Shaping a nanobody against a DUF3037 protein

How does a nanobody hold a surface where greasy side chains lie among polar groups? Burying hydrocarbon helps only if the shapes fit, and a polar group taken out of water needs a new partner. The target posing this problem is a DUF3037 domain-containing protein from Duganella. All structures and outcomes here are computed, not measured, with each effect judged by comparing predicted interfaces.

Target sequence: MANSIMTAACHYAIVRFTPFIETGEFANVGVVIFSPDARYFGFKLLSSDFTRVTDFFRTLDAKVVKSTMSSLRDELERLSNLMSQPGTPNRSGIWTELIKPRETMLRFSDSRLVLAQDCQSKLIELYDYYVDHEKARIR

Starting nanobody: QVQLQESGGGLVQPGGSLRLSCAASGDTSRIALMGWYRQSPGKQRELVATILEDGDTGHVYSVKGRFTISRENAKNAWYLQMNSLKPEDTGVYYCHASTLDFDTSWGQGTQVTVSS

Here is the predicted structure of the unmutated complex.
């Protein structure tokens, strides 16, 4: 049926590295995305080249940045595995809890909505736009 | 809480047009996603069209080019313009609203019948 070809509502949030509570300055370091209808959760994080962060926050120890990002990646991988299991209840609640505002070095933007044919492809587009500016025009 | 009420359904000949309206009342400020679903005889309720707070829209393939979703700026009403209607468009049409934390509201439904 043609009704199976549909634009999905994709919920997303930007992952922000926010080392200074006082100033509120941050660097975008990733994107997380969720679609309950497509039963999809995905993420993409800055991985091997942290100069985006260390050039902006020159007083930060690069080992701290790397360790912090590695811990988040491990957490998001575990969450992705949980979200992929057919019997997982309350996926929307899990998403809401993940992105909840916290007083931590890695924080999430507010949840946002976009329509897309495929949330996995949209994730890559959002990452390129918000994190990897070499593939997008300067904003 | 958000309450939704549909109007504009009815009986129409193939090739005809109808305009469905959804009126929203209550706490409409939190609405992030608005839409229309339909339930055809013998089938499950399925999405027809969606509109986001920023005005972006999506339509299922079977209605693209024939149906157009639109909304008021204040998120208290949205519409489904249905042109070139076919018998397979027959069903109960429900307006739908949702928030970013997945609070969902449904209307009571309005019957659309396209008779040959």

Numbering runs sequentially along each chain, not by an antibody scheme. All changes are in the binder, whose variable loops are CDR1, CDR2 and CDR3. Each variant is compared with the parent, the best design so far.

1. Q: What does L52F do in CDR2? A: The modelled interface deteriorates sharply. In the parent, L52 rests against target L113, V114 and L115, while the variant has no reliable pose. Phenylalanine is hydrophobic too, so the likely trouble is fitting a broad, rigid ring where a branched chain sat. The parent stays.

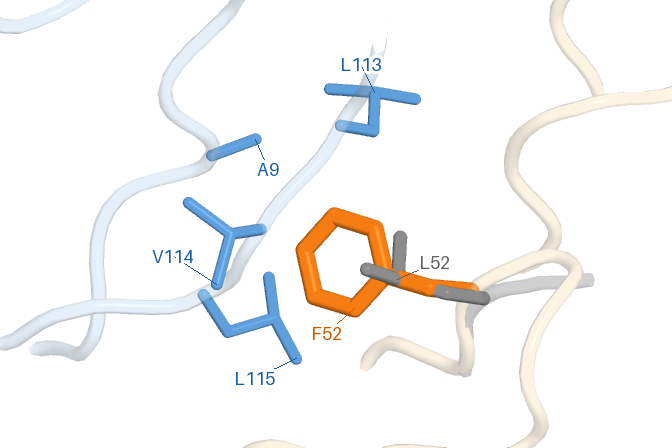
L52F overlaid on the parent's pose near target L113, V114 and L115, with the old side chain gray, the new one orange and target residues blue. Throughout, dashed lines are the polar contacts of just the one model drawn; the description keeps to bonds found in a majority of the models.

2. Q: How does L52W fare with F102Y in CDR3? A: The modelled interface deteriorates greatly, and both changes are dropped. Binder F102 normally nestles among target H11, F34, P36, S92 and W95. Tyrosine brings a hydroxyl to that largely nonpolar patch, and tryptophan adds bulk at 52. Either could explain why no credible pose emerges.

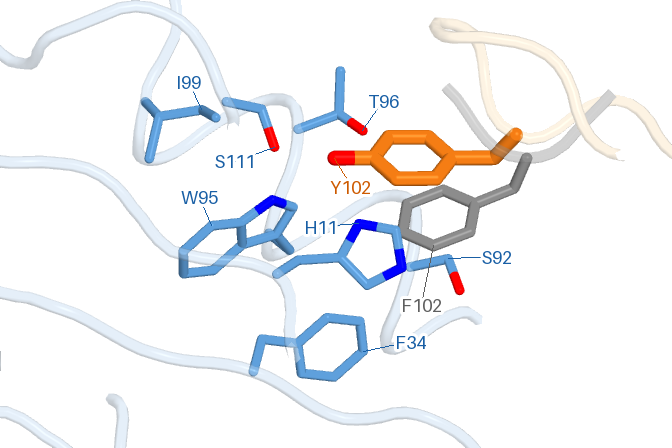
F102Y overlaid on the parent's pose near target H11, F34, S92 and W95.

3. Q: What about A32P in CDR1? A: A large deterioration of the modelled interface follows, so the parent stands. Binder A32 only grazes target L113, and the variant's placement is uncertain. Proline restricts the backbone and may reshape the loop, but the contacts do not explain the result.

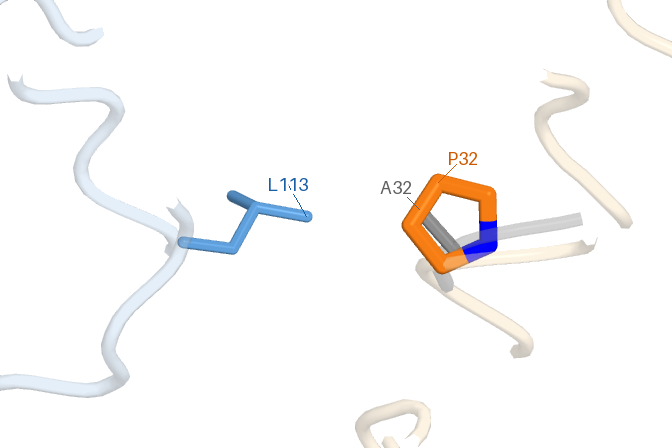
A32P overlaid on the parent's pose beside target L113.

4. Q: What comes of L33W in CDR1 with G58M in CDR2? A: The modelled interface deteriorates severely, and neither is kept. Binder L33 leans on target L113, while G58 brushes target T7 and L115. Both replacements need more room, so crowding is plausible, though there is no trustworthy pose to show it.

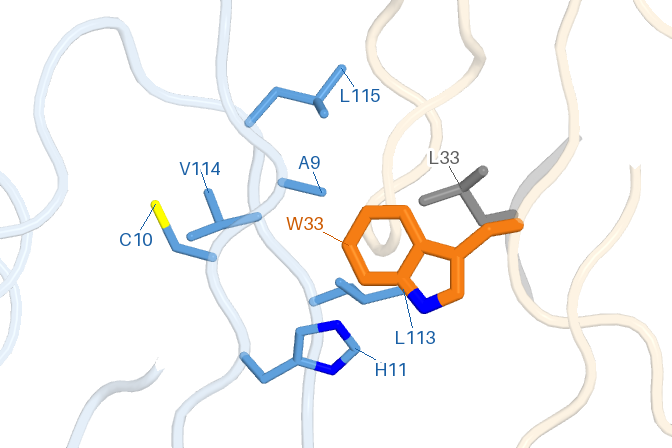
L33W overlaid on the parent's pose near target A9, H11 and L113.

5. Q: How do T50N and D56E in CDR2 combine with L100M and F102Y in CDR3? A: The modelled interface deteriorates, and the parent is retained. In it, T50 sits against target L115, D56 skims the same residue, and L100 meets target L113. Asparagine and tyrosine add polarity near hydrophobic partners, which may be costly, but four changes and an unresolved pose leave the cause open.

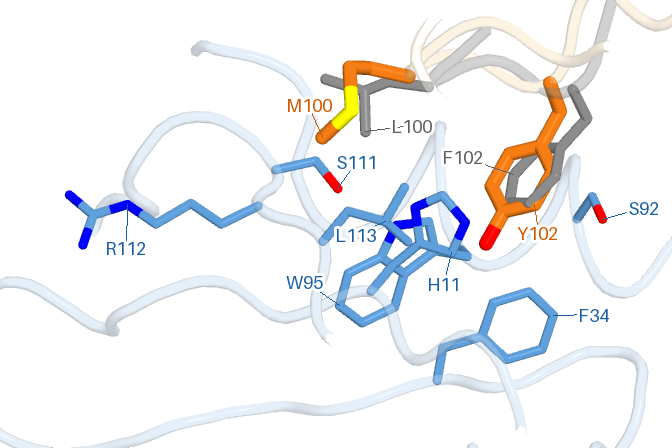
F102Y and L100M with target H11, F34, W95 and L113.

6. Q: What happens when D56E is paired with T104E in CDR3? A: The modelled interface deteriorates markedly, and the pair is set aside. Binder D56 has only its glancing contact with target L115, and T104 has no persistent partner. The variant adds negative charge and cannot be placed reliably, but the contacts offer no explanation.

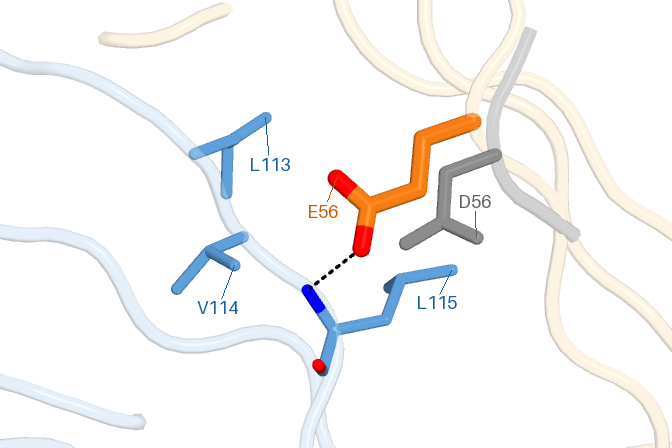
D56E beside target L113, V114 and L115.

7. Q: What do A32P, T50K, D56E and L100I do together? A: The modelled interface improves, and this variant becomes the parent. Position 50 trades packing on target L115 for a salt bridge to target D37, which lysine's long, positive side chain can reach. Binder E56 now lies against target L115, and I100 spans target S111, R112 and L113. Binder P32 settles on target L113 as L33 loses that contact. No single change can take the credit, and since A32P alone was harmful, its effect evidently depends on its company.

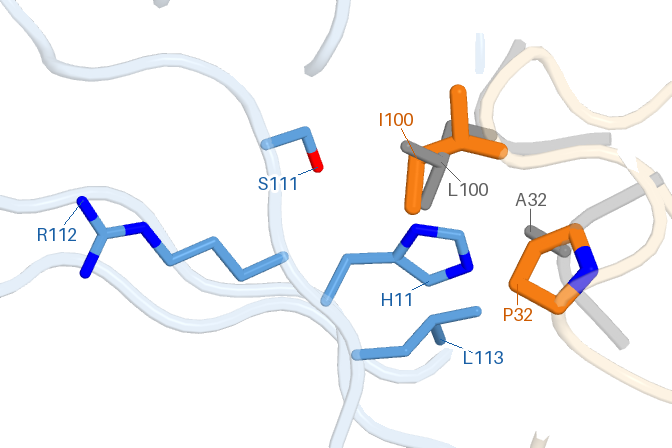
L100I and A32P with target S111, R112 and L113.

8. Q: What follows from P32Y with I100V? A: The modelled interface deteriorates steeply, so P32 and I100 remain. Both press on target L113 in the parent, whereas the variant finds no dependable pose. Tyrosine is much larger than proline and valine is a carbon short of isoleucine, so either may spoil the fit around that leucine.

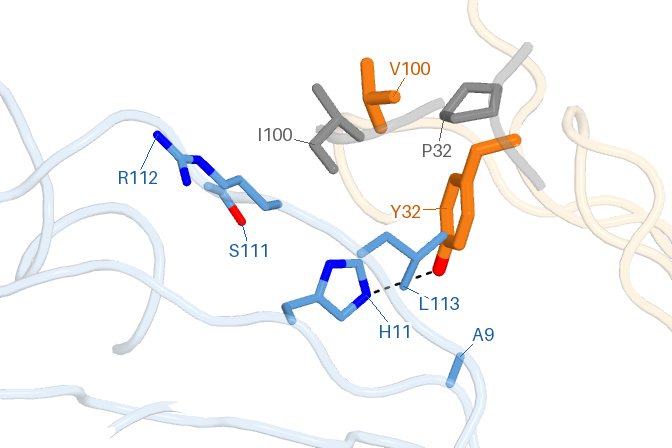
I100V and P32Y with target S111, R112 and L113.

9. Q: What does M34V do in CDR1? A: It improves the modelled interface and is carried forward. Neither methionine nor valine makes lasting contact with the target, yet binder E56 gains a hydrogen bond to the backbone of target L115. This position usually faces a nanobody's core, so valine may act indirectly by adjusting how the loops sit.

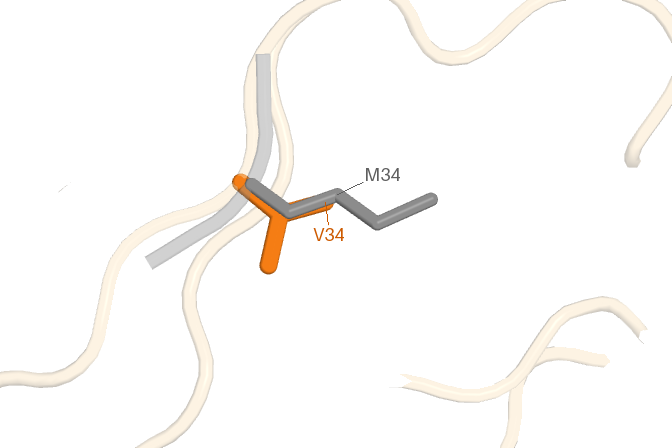
M34V, with no target residue close enough to be drawn.

10. Q: How does L33W fare alongside H59Q in CDR2? A: The modelled interface deteriorates heavily, and both are discarded. Binder L33 now packs against target A9, and H59 just reaches target T7. The variant's pose is unresolved. Tryptophan at 33 has appeared in two losing variants, which suggests limited room, although it is never tested alone.

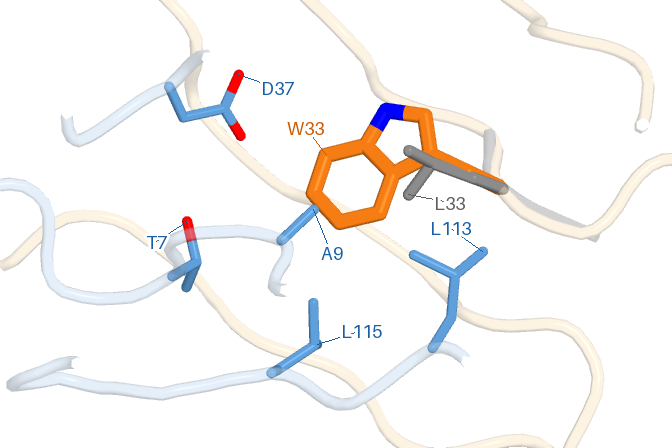
L33W overlaid on the parent's pose near target T7, A9 and L113.

11. Q: What if K50T and E56D restore two starting residues? A: The modelled interface deteriorates drastically, with no convincing pose, so the parent holds. Its K50 pairs with target D37, hydrogen-bonds to the backbone of target T7, and packs on target T7 and L115. Its E56 bonds to the backbone of target L115. Threonine lacks lysine's charge and length, and aspartate is shorter than glutamate, so these links are probably out of reach.

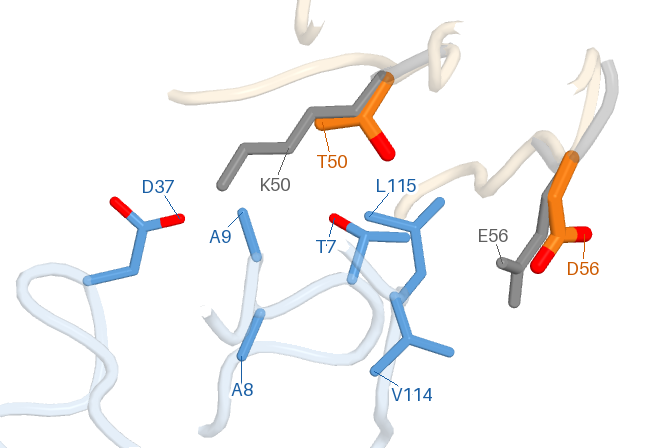
K50T and E56D overlaid on the parent's pose near target T7, D37 and L115.

12. Q: What is the effect of L52F with I100M? A: The modelled interface deteriorates by a wide margin, and neither survives. Binder L52 still covers target L113 to L115, and I100 meets target S111 and L113. The variant cannot be positioned with confidence. L52F was damaging by itself, so it may suffice here, leaving methionine's part unknown.

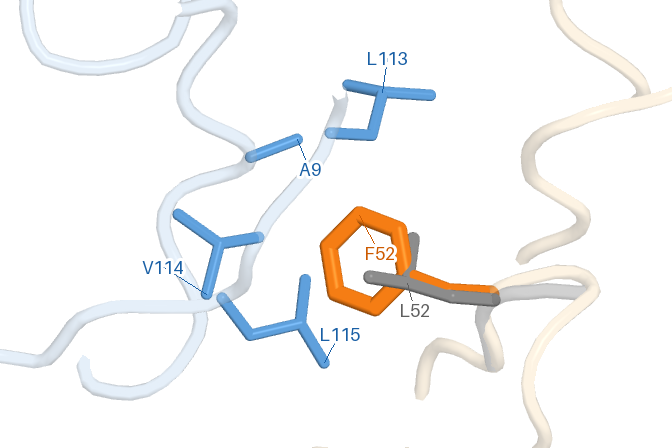
L52F overlaid on the parent's pose near target L113, V114 and L115.

13. Q: And L52W with F102N? A: The modelled interface deteriorates badly, leaving the parent in place. Small, polar asparagine is unlikely to replace the ring that lies against target H11, F34, P36 and W95, while tryptophan may crowd target L113 to L115. Without a reliable pose, the two effects cannot be separated.

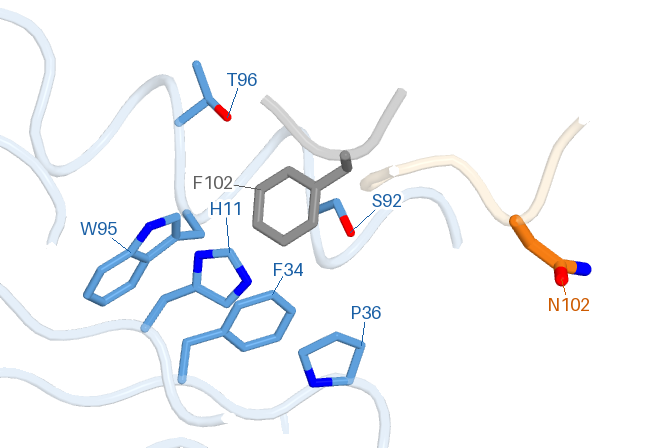
F102N overlaid on the parent's pose near target H11, F34, P36 and W95.

14. Q: Where do K50Y and L52I lead? A: They bring a major deterioration of the modelled interface and are not adopted. Tyrosine cannot form K50's salt bridge with target D37. Isoleucine matches leucine in size but branches nearer the backbone, perhaps altering the fit against target L113 to L115. The pose is uncertain, so both explanations are inferences.

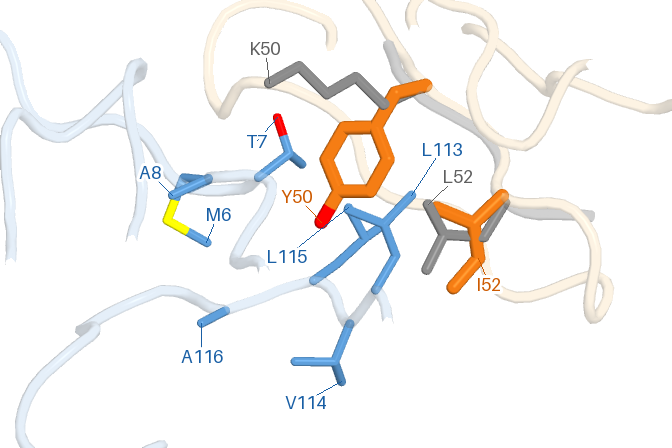
K50Y and L52I overlaid on the parent's pose near target T7, L113 and L115.

15. Q: What about R30D in CDR1 with D103Q in CDR3? A: The modelled interface improves, making this the new parent. Neither position holds a steady target contact before or after, so contacts do not account for the gain. The redistributed charge might influence loop shape or long-range electrostatics.

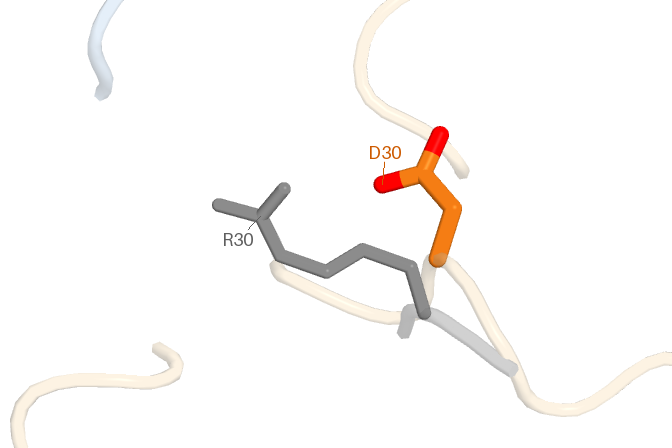
R30D, with no target residue near enough to be shown.

16. Q: How do K50P and G58V fare in CDR2? A: The modelled interface deteriorates strongly, no firm pose is found, and the parent is kept. Proline has no amino group on its side chain to engage target D37 or the backbone of target T7. Valine adds bulk where G58 brushes target M6, T7 and L115. Either could be responsible.

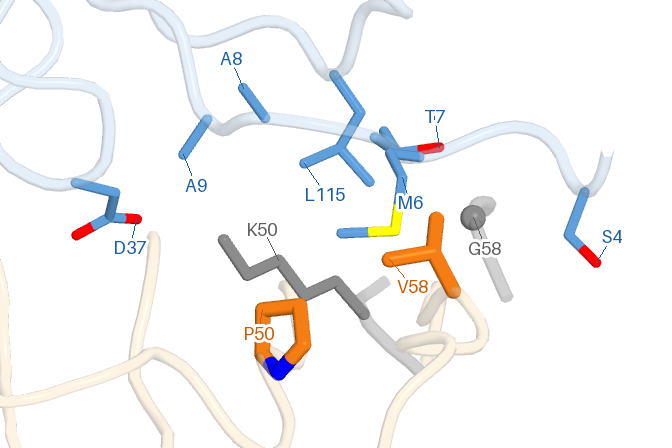
K50P and G58V with target M6, T7, D37 and L115.

17. Q: What does G58M do alone? A: The modelled interface deteriorates substantially, so glycine stays. In place of G58's light touches on target M6, T7 and L115, methionine packs on target T7, and the binder's pose shifts. The added side chain probably displaces the binder from a better arrangement, so firmer local contact need not mean a better fit.

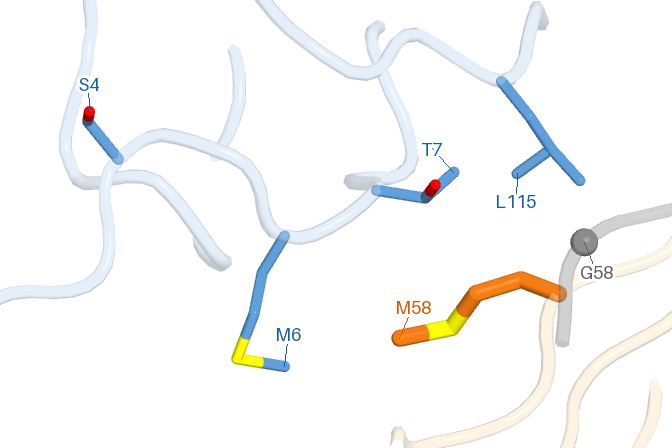
G58M with target M6, T7 and L115.

The best design overall is variant 15, which carries R30D, A32P, M34V, T50K, D56E, L100I and D103Q. Its modelled interface is greatly improved over the start and is predicted with confidence.

Final nanobody: QVQLQESGGGLVQPGGSLRLSCAASGDTSDIPLVGWYRQSPGKQRELVAKILEDGETGHVYSVKGRFTISRENAKNAWYLQMNSLKPEDTGVYYCHASTIDFQTSWGQGTQVTVSS

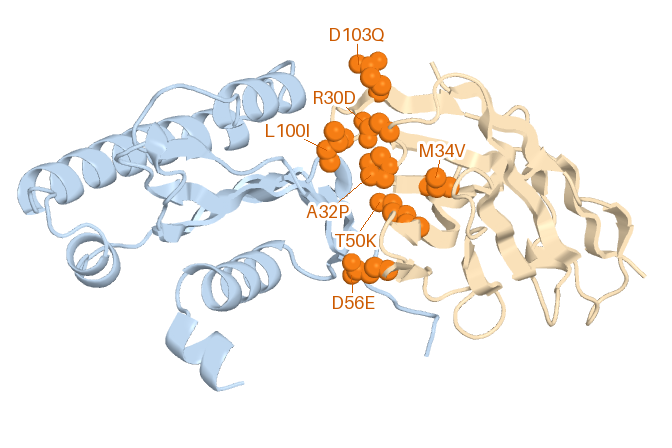
The final complex, with the target pale blue, the binder pale orange and side chains that differ from the start as orange spheres.

What, then, does this target want? The predictions favor compact, nonpolar side chains along its strands: binder L52 across target L113 to L115, P32 and I100 at target L113, and L33 at target A9. They favor retaining the aromatic F102 among target H11, F34, P36, S92 and W95, though its replacements were only tried with other changes. Binder framework residues L47 and Y61 extend the packing to target T7 and I5.

The favored polar side chains are long. Binder K50 supplies a positive charge for target D37 and a hydrogen bond to the backbone of target T7, while E56 reaches the backbone of target L115. Away from the contacts, the predictions prefer V34 and the D30 and Q103 pair.

The clearest things to avoid are phenylalanine at binder position 52 and methionine in place of G58, each predicted to be harmful alone. Combined changes also argue against tryptophan at 33 or 52, bulk at 32, added polarity at 102, and giving up the charge and reach of K50 and E56. Proline at 32 is favored only in combination, so changes here are best judged alongside their neighbours.